# A minibinder against a bacterial acyl-CoA thioesterase

The starting design was a 92-residue helical minibinder that lay across helices and strands of its target, a bacterial acyl-CoA thioesterase. Every structure and binding effect described here was predicted by computer, not measured.

Target sequence: MEKKSAEIIVSHRQVFPNDANPTGNMFGGRIMEIMDVTAGITAGRYASNAHHCVTASVETVQFNLPVHIGDTLKFVSQVVYTGHSSMVIRVIVQRFNRNTQLDETCTNAHLIFVAIDADEKPMPVPELDITSPEAKRAWEIGLKVREKSLKIKSMNESS

Starting binder sequence: MKYKLTRKEFRLAISIVAVAVDLAQEEEYKDKFKGVDINKVLEFAAEIIEEAKKDPEGEASKFLKKFEGATYDEKIELFKKFFAEKLEKLEN

Predicted starting complex, target first:
């Protein structure tokens, strides 16, 4: 069984007035919506044999820097951990600082997706290739995110 | 089950969660959302979408039709009105 490399999905977006409050600050929820779209593309490309992939949870959301109308955002999305049918996807959102010519991380999160078959049941995803040191570090974080999410879910289920 | 929704329908659920996240930043609502798990809001949003599928003429369906057609600021106000009772539950 061949392991699958994690493709890095990159998308760019300008911040428009419709994305922001009256003071010109982009809504954090709006950033999260775009992160979910990007992560969904990533999940679908990774679990390409699935009927579709769905968002199971949104984890570790951090809004570290404000984002303003006219900023150019870069969304960097990658599967970092796989379970049997689940994928932990890290999304990093960066804004371009024209003075420094560098991308600055303004928001990040992990989203957990599940691959779904035509019978609306979870199905297997390919095993992730984690041979590089960076992939191993990302995988360890993704594992902890998944374990914490499962622990909280089991504690909250009463039925 | 939440897995019965399509990817498009889950994006709608995420849109509802997005509005809740931004509402939670307002001073009036910060304490109401204290301790609320974003993923419980996602599960609740998915349930509303499933309800709308079962009853296309029901209140959930009417809410979602208004929600999808609204500007982001209007979505925040629609969320407040529709989820007033549920916001109290999420706080507790």

The binder's helix 1 ran through the middle of the site. Near one end, binder R7 formed a salt bridge with target D36, while binder Y3, in the preceding loop, rested on target V54, V114, I116 and P122. Further along, helix 1 crossed target M32 and E33 to reach the backbone of G28 and G29. Helix 2 met the target strand at S57 to E59, and helix 4 covered target F27.

Each mutant was made from the current lead, meaning the best design so far, and compared with it.

## Helix 1 near target D36 and V54

The first substitution was R11→F in binder helix 1, where the arginine only grazed target D36 and V37. Introduced into the binder, it gave a predicted affinity that was severely compromised, and the mutant could not be placed reliably on the target. Such light contacts do not explain the loss. Arginine may have provided useful positive charge near the acidic D36, or a ring may have fitted poorly. The starting design remained the lead.

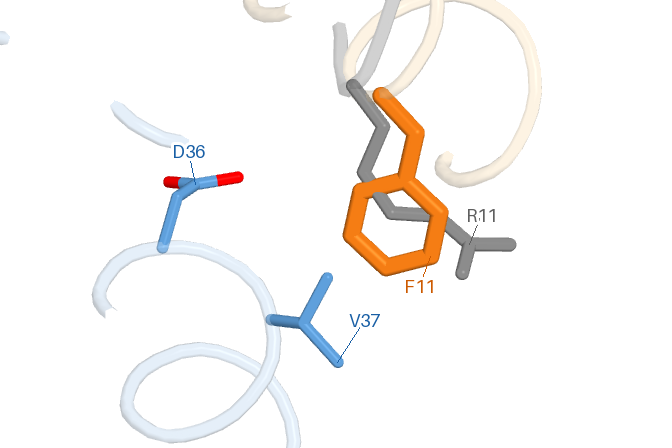
Binder R11→F near target D36 and V37, with the old side chain in gray, the new one in orange and target residues in blue. Dashes in these pictures mark polar contacts in a single prediction; the discussion ignores those that don't recur across predictions.

Next came F10→R, replacing a binder ring that lay against target V54. For this mutant, predicted affinity rose. The arginine kept the V54 contact and added a hydrogen bond to the backbone of target T55. Elsewhere, binder R7 lost its salt bridge and backbone hydrogen bond with target D36, and binder L5 lost its backbone bond to target H52. A long side chain with a polar tip may have suited this partly polar surface, although the mixed changes left the cause uncertain. This mutant became the current lead.

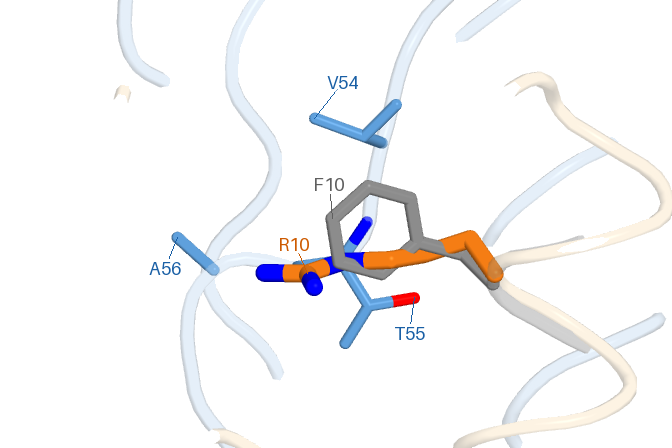
Binder F10→R beside target V54, T55 and A56.

## Helix 4 and the target loop

Binder D73, in helix 4, touched the loop residue F27 of the target. The prediction for D73→K was that it enhanced binding. The lysine retained F27, reached target N18 and donated a hydrogen bond to the backbone of target P17. Either the longer reach or the removal of an acid from beside an aromatic ring could have helped. K73 was carried forward with R10.

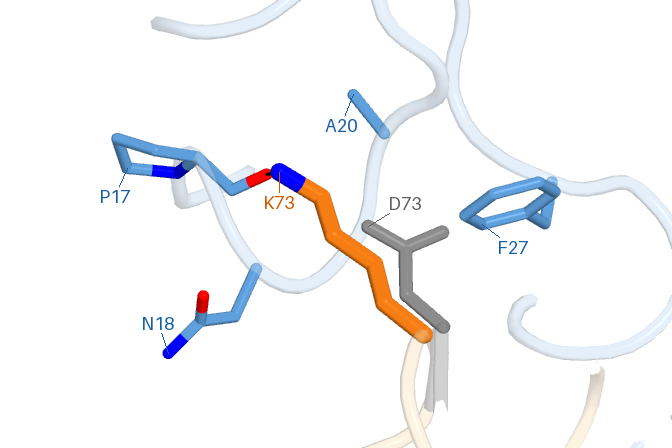
Binder D73→K among target P17, N18, A20 and F27.

The same position then received K73→F, replacing the lysine that touched target P17, N18 and F27. Modeling suggested that the binder retained about the same affinity. The phenylalanine contacted only F27, so the lysine's hydrogen bond was apparently dispensable, or was offset by ring contact. Since both residues outperformed aspartate, losing the acid may have been the common benefit. The current lead kept K73.

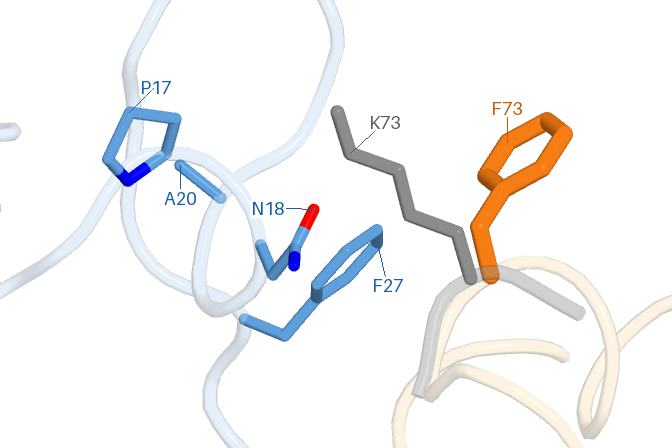
Binder K73→F with target P17, N18, A20 and F27.

## The middle of helix 1

Binder I14 sat against target D36 and T55 and was shortened by I14→A. This substitution left the predicted affinity badly weakened. Alanine just brushed D36, and other contacts disappeared too: binder Y3 with target V54, binder V17 with target M32, and binder I38 with target V58. The spread of these losses suggested that isoleucine's bulk helped seat the whole binder. Even next to polar residues, a hydrophobic side chain can fill space against their carbon atoms. I14 was retained.

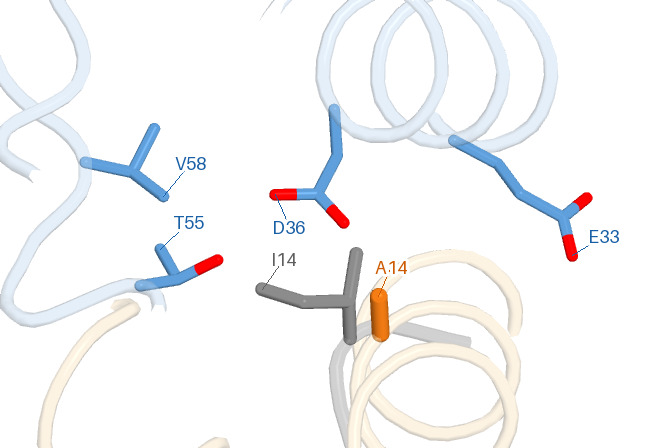
Binder I14→A near target E33, D36, T55 and V58.

A double mutant combined A18→V and V21→D. Binder A18 had nestled against target G29 and E33, and binder V21 against target M32. Predicted affinity fell steeply, and no dependable bound arrangement emerged. Valine may have crowded a space suited to a methyl group, while aspartate would have brought charge against a hydrophobic methionine. Neither substitution was tried alone, so the loss could not be assigned to either, and both were dropped.

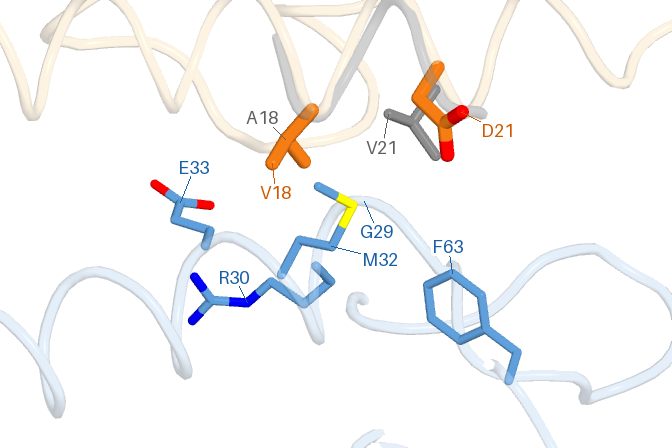
Binder A18→V and V21→D beside target G29, R30, M32, E33 and F63.

## The surface around target F27 and M32

Another mutant paired I38→F in helix 2 with Y72→T in helix 4. In the current lead, binder I38 touched target M32 and V58. Binder Y72 spanned target F27, G29, R30 and E33, with a hydrogen bond to the R30 backbone. The pair was predicted to reduce binding sharply. F38 made no lasting contact with the target, and T72 reached only F27. Two parts of the interface had thinned at once, and this mutant alone could not show which mattered more. It was set aside.

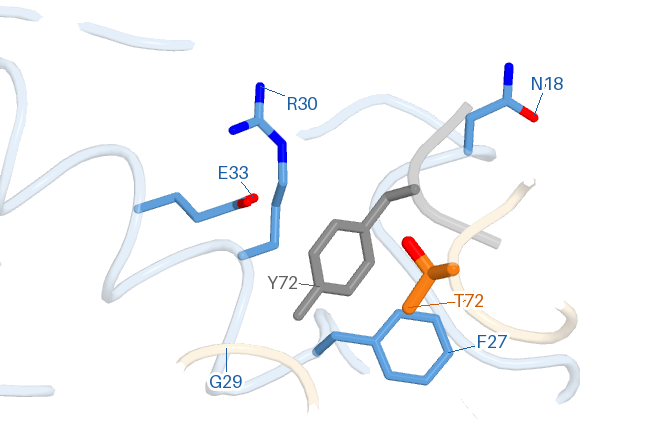
The binder's Y72→T substitution with target N18, F27, G29, R30 and E33.

Y72→R exchanged that same tyrosine, which stretched from target F27 to E33, for a long, charged side chain. According to the modeling, the binder lost affinity. Arginine kept F27 and formed a salt bridge with target E33, but it also came close to the positively charged target R30. Binder I38 lost target M32 and binder K73 lost target F27, while binder R7 and V21 gained target H52 and G29, respectively. The salt bridge probably could not repay the repulsion and the loss of the ring's broad coverage. Y72 stayed.

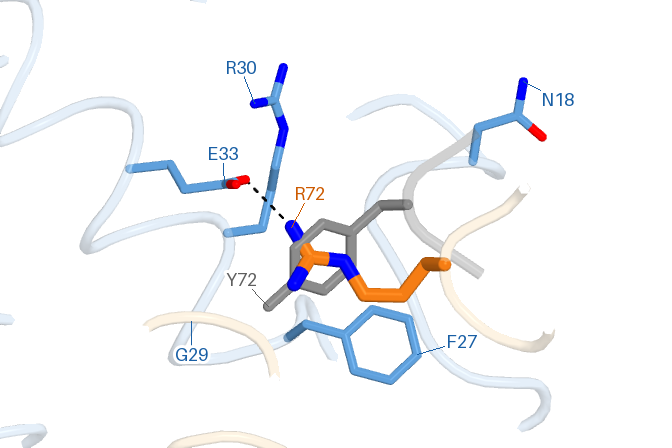
Binder Y72→R among target N18, F27, G29, R30 and E33.

Binder D22, in helix 1, touched target F27 and hydrogen-bonded to the backbone of G28 and G29. With D22→F introduced, predicted affinity was heavily compromised, and the model gave no trustworthy placement of the binder. Backbone NH groups at the start of a helix, where these glycines lay, are good partners for a carboxylate. Phenylalanine could not accept such hydrogen bonds and was probably too bulky as well. The lead kept D22.

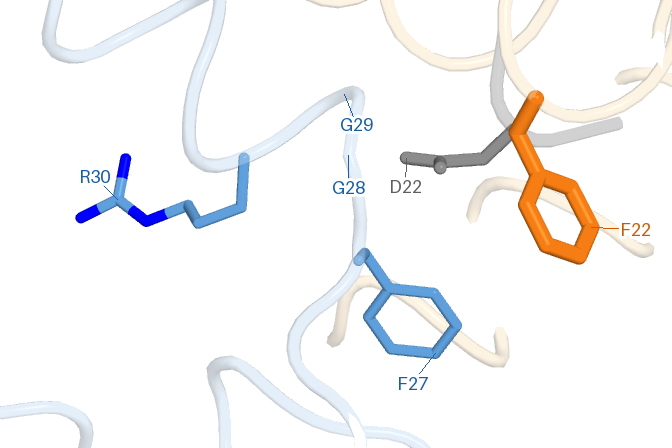
Binder D22→F beside target F27, G28, G29 and R30.

Y72→T was then made alone, again removing the ring that covered target F27, G29, R30 and E33. Predicted affinity fell relative to the current lead. Threonine held only F27, and a new contact between binder V21 and target G29 did not compensate. As with arginine, the likely cost was lost coverage. The drop was smaller than for the double mutant, implying that I38→F had added damage of its own. The lead was unchanged.

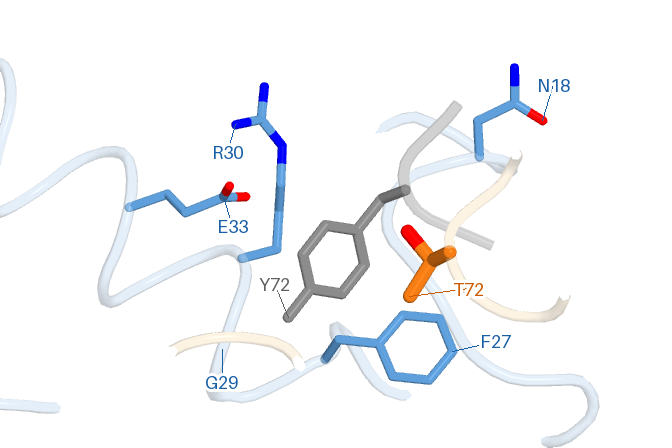
Binder Y72→T alone, with target N18, F27, G29, R30 and E33.

## Along the target strand from V54 to E59

In the current lead, binder R10 touched target V54 and T55 and now formed a salt bridge with target D36. The prediction for R10→L was essentially no change in binding. Leucine kept V54 and T55 without the salt bridge. Binder L5 regained its backbone bond to target H52, binder R7 also touched H52, and binder I14 reached target E33. Positive charge therefore seemed optional at position 10, perhaps because these adjustments made up for it. R10 remained in the lead.

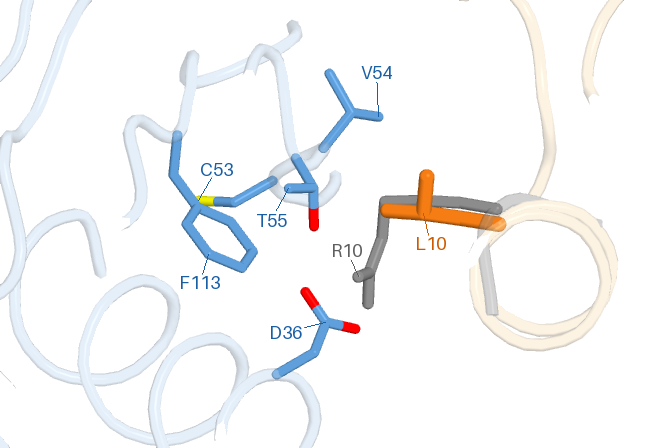
Binder R10→L near target D36, C53, V54, T55 and F113.

Binder N39, in helix 2, lay against target S57 and hydrogen-bonded to E59 and the backbone of V58. Modeling suggested that, upon N39→Y, the binder lost a great deal of affinity. Tyrosine bonded to target E59 and S149 and touched I152, but gave up S57 and V58. Binder R7, S15 and T71 picked up contacts, whereas binder Y3, V17 and A18 lost target V54, M32 and E33, respectively. The small amide probably fitted the strand's edge closely, and the larger ring may have shifted the binder. N39 was kept.

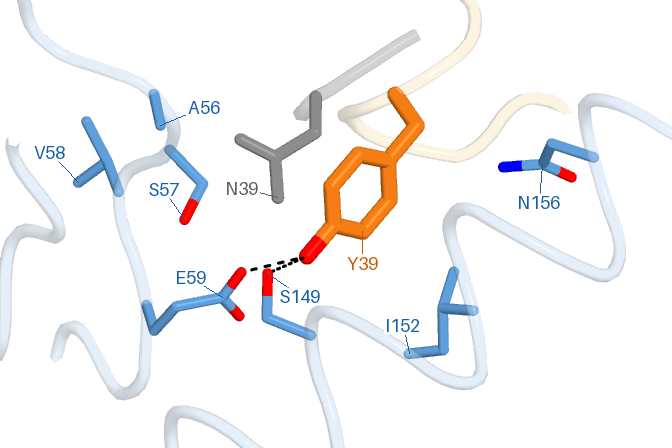
Binder N39→Y with target A56, S57, V58, E59, S149, I152 and N156.

## Helices 2 and 4 and the contact with target V54

I38→P was combined with K73→D. Binder I38 had touched target M32 and V58, and binder K73 had touched target P17, N18 and F27. Together, the substitutions gave a lower predicted affinity. Proline made no persistent target contact, and aspartate touched only F27. Restoring D73 undid an earlier gain and could have explained the decline by itself, so the effect of proline, which can disturb helices, remained unresolved. Neither was adopted.

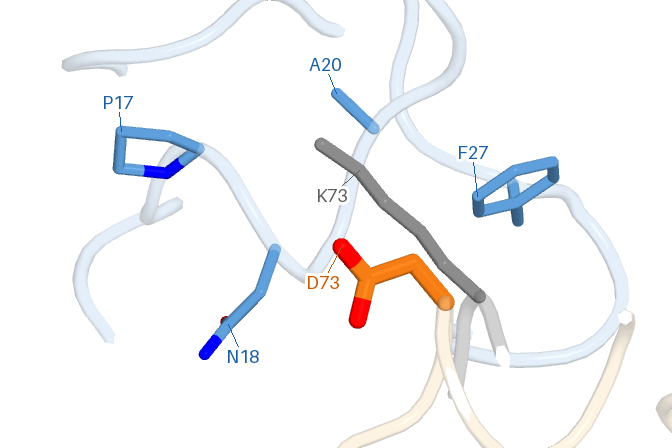
The binder's K73→D substitution near target P17, N18, A20 and F27.

Binder I76, in helix 4, also rested on target F27. For the I76→G mutant, predicted affinity fell. Glycine made no sustained contact with the target, which probably left the F27 ring less well covered, and its flexibility may have loosened the helix. The current lead retained I76.

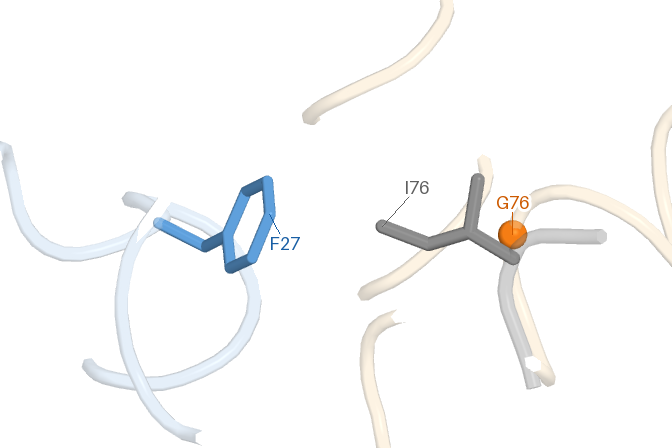
Binder I76→G beside target F27.

R10→Y was paired with A84→L. Binder R10 had contacted target V54 and T55 and formed a salt bridge with D36, while binder A84, in helix 4, had no regular target contact. This pair was predicted to enhance binding. Y10 touched V54, and L84 stayed clear of the target. Binder R7 regained its salt bridge and backbone hydrogen bond with target D36, along with a hydrogen bond to T55.

Tyrosine may have left D36 available to R7, but the starting phenylalanine had done so too, so that could not be the whole explanation. Leucine may have helped the binder's own fold. Neither substitution was isolated, and both were carried forward.

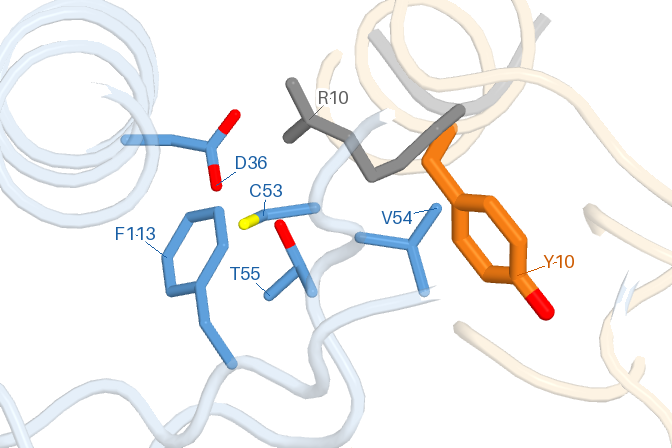
The binder's R10→Y substitution with target D36, C53, V54, T55 and F113.

## The resulting interface

That mutant was the best design overall. It differed from the start by F10→Y, D73→K and A84→L, was predicted to bind far better, and had a confidently modeled interface.

Final binder sequence: MKYKLTRKEYRLAISIVAVAVDLAQEEEYKDKFKGVDINKVLEFAAEIIEEAKKDPEGEASKFLKKFEGATYKEKIELFKKFFLEKLEKLEN

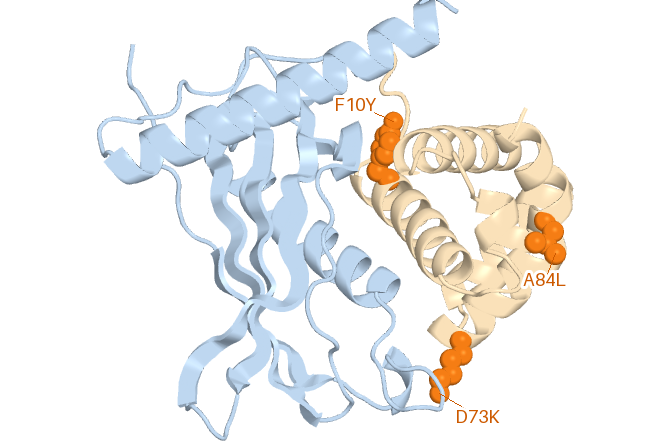
The final complex, with the target in pale blue, the binder in pale orange and the side chains that differ from the start as orange spheres.

Along binder helix 1, the predictions favored a bulky hydrophobic I14 against target D36 and T55, and a small acidic D22 at the backbone of target G28 and G29. They also favored keeping R11, despite its light contacts, and keeping the small A18 and nonpolar V21, which were tested only together. Position 10, over target V54, was more permissive, accepting arginine, leucine or, alongside L84, tyrosine. Binder Y3 and R7 contacted the hydrophobic patch around V54 and the acid D36, respectively, but were never varied.

In helix 2, the predictions favored the compact polar N39 at the target strand and, less directly, the aliphatic I38 on target M32 and V58. Around target F27, they favored the broad aromatic Y72, the hydrophobic I76, and lysine or phenylalanine at binder position 73. They argued against aspartate at 73, arginine at 72, shrinking I14, Y72 or I76, and putting large rings at 11, 22, 39 or probably 38.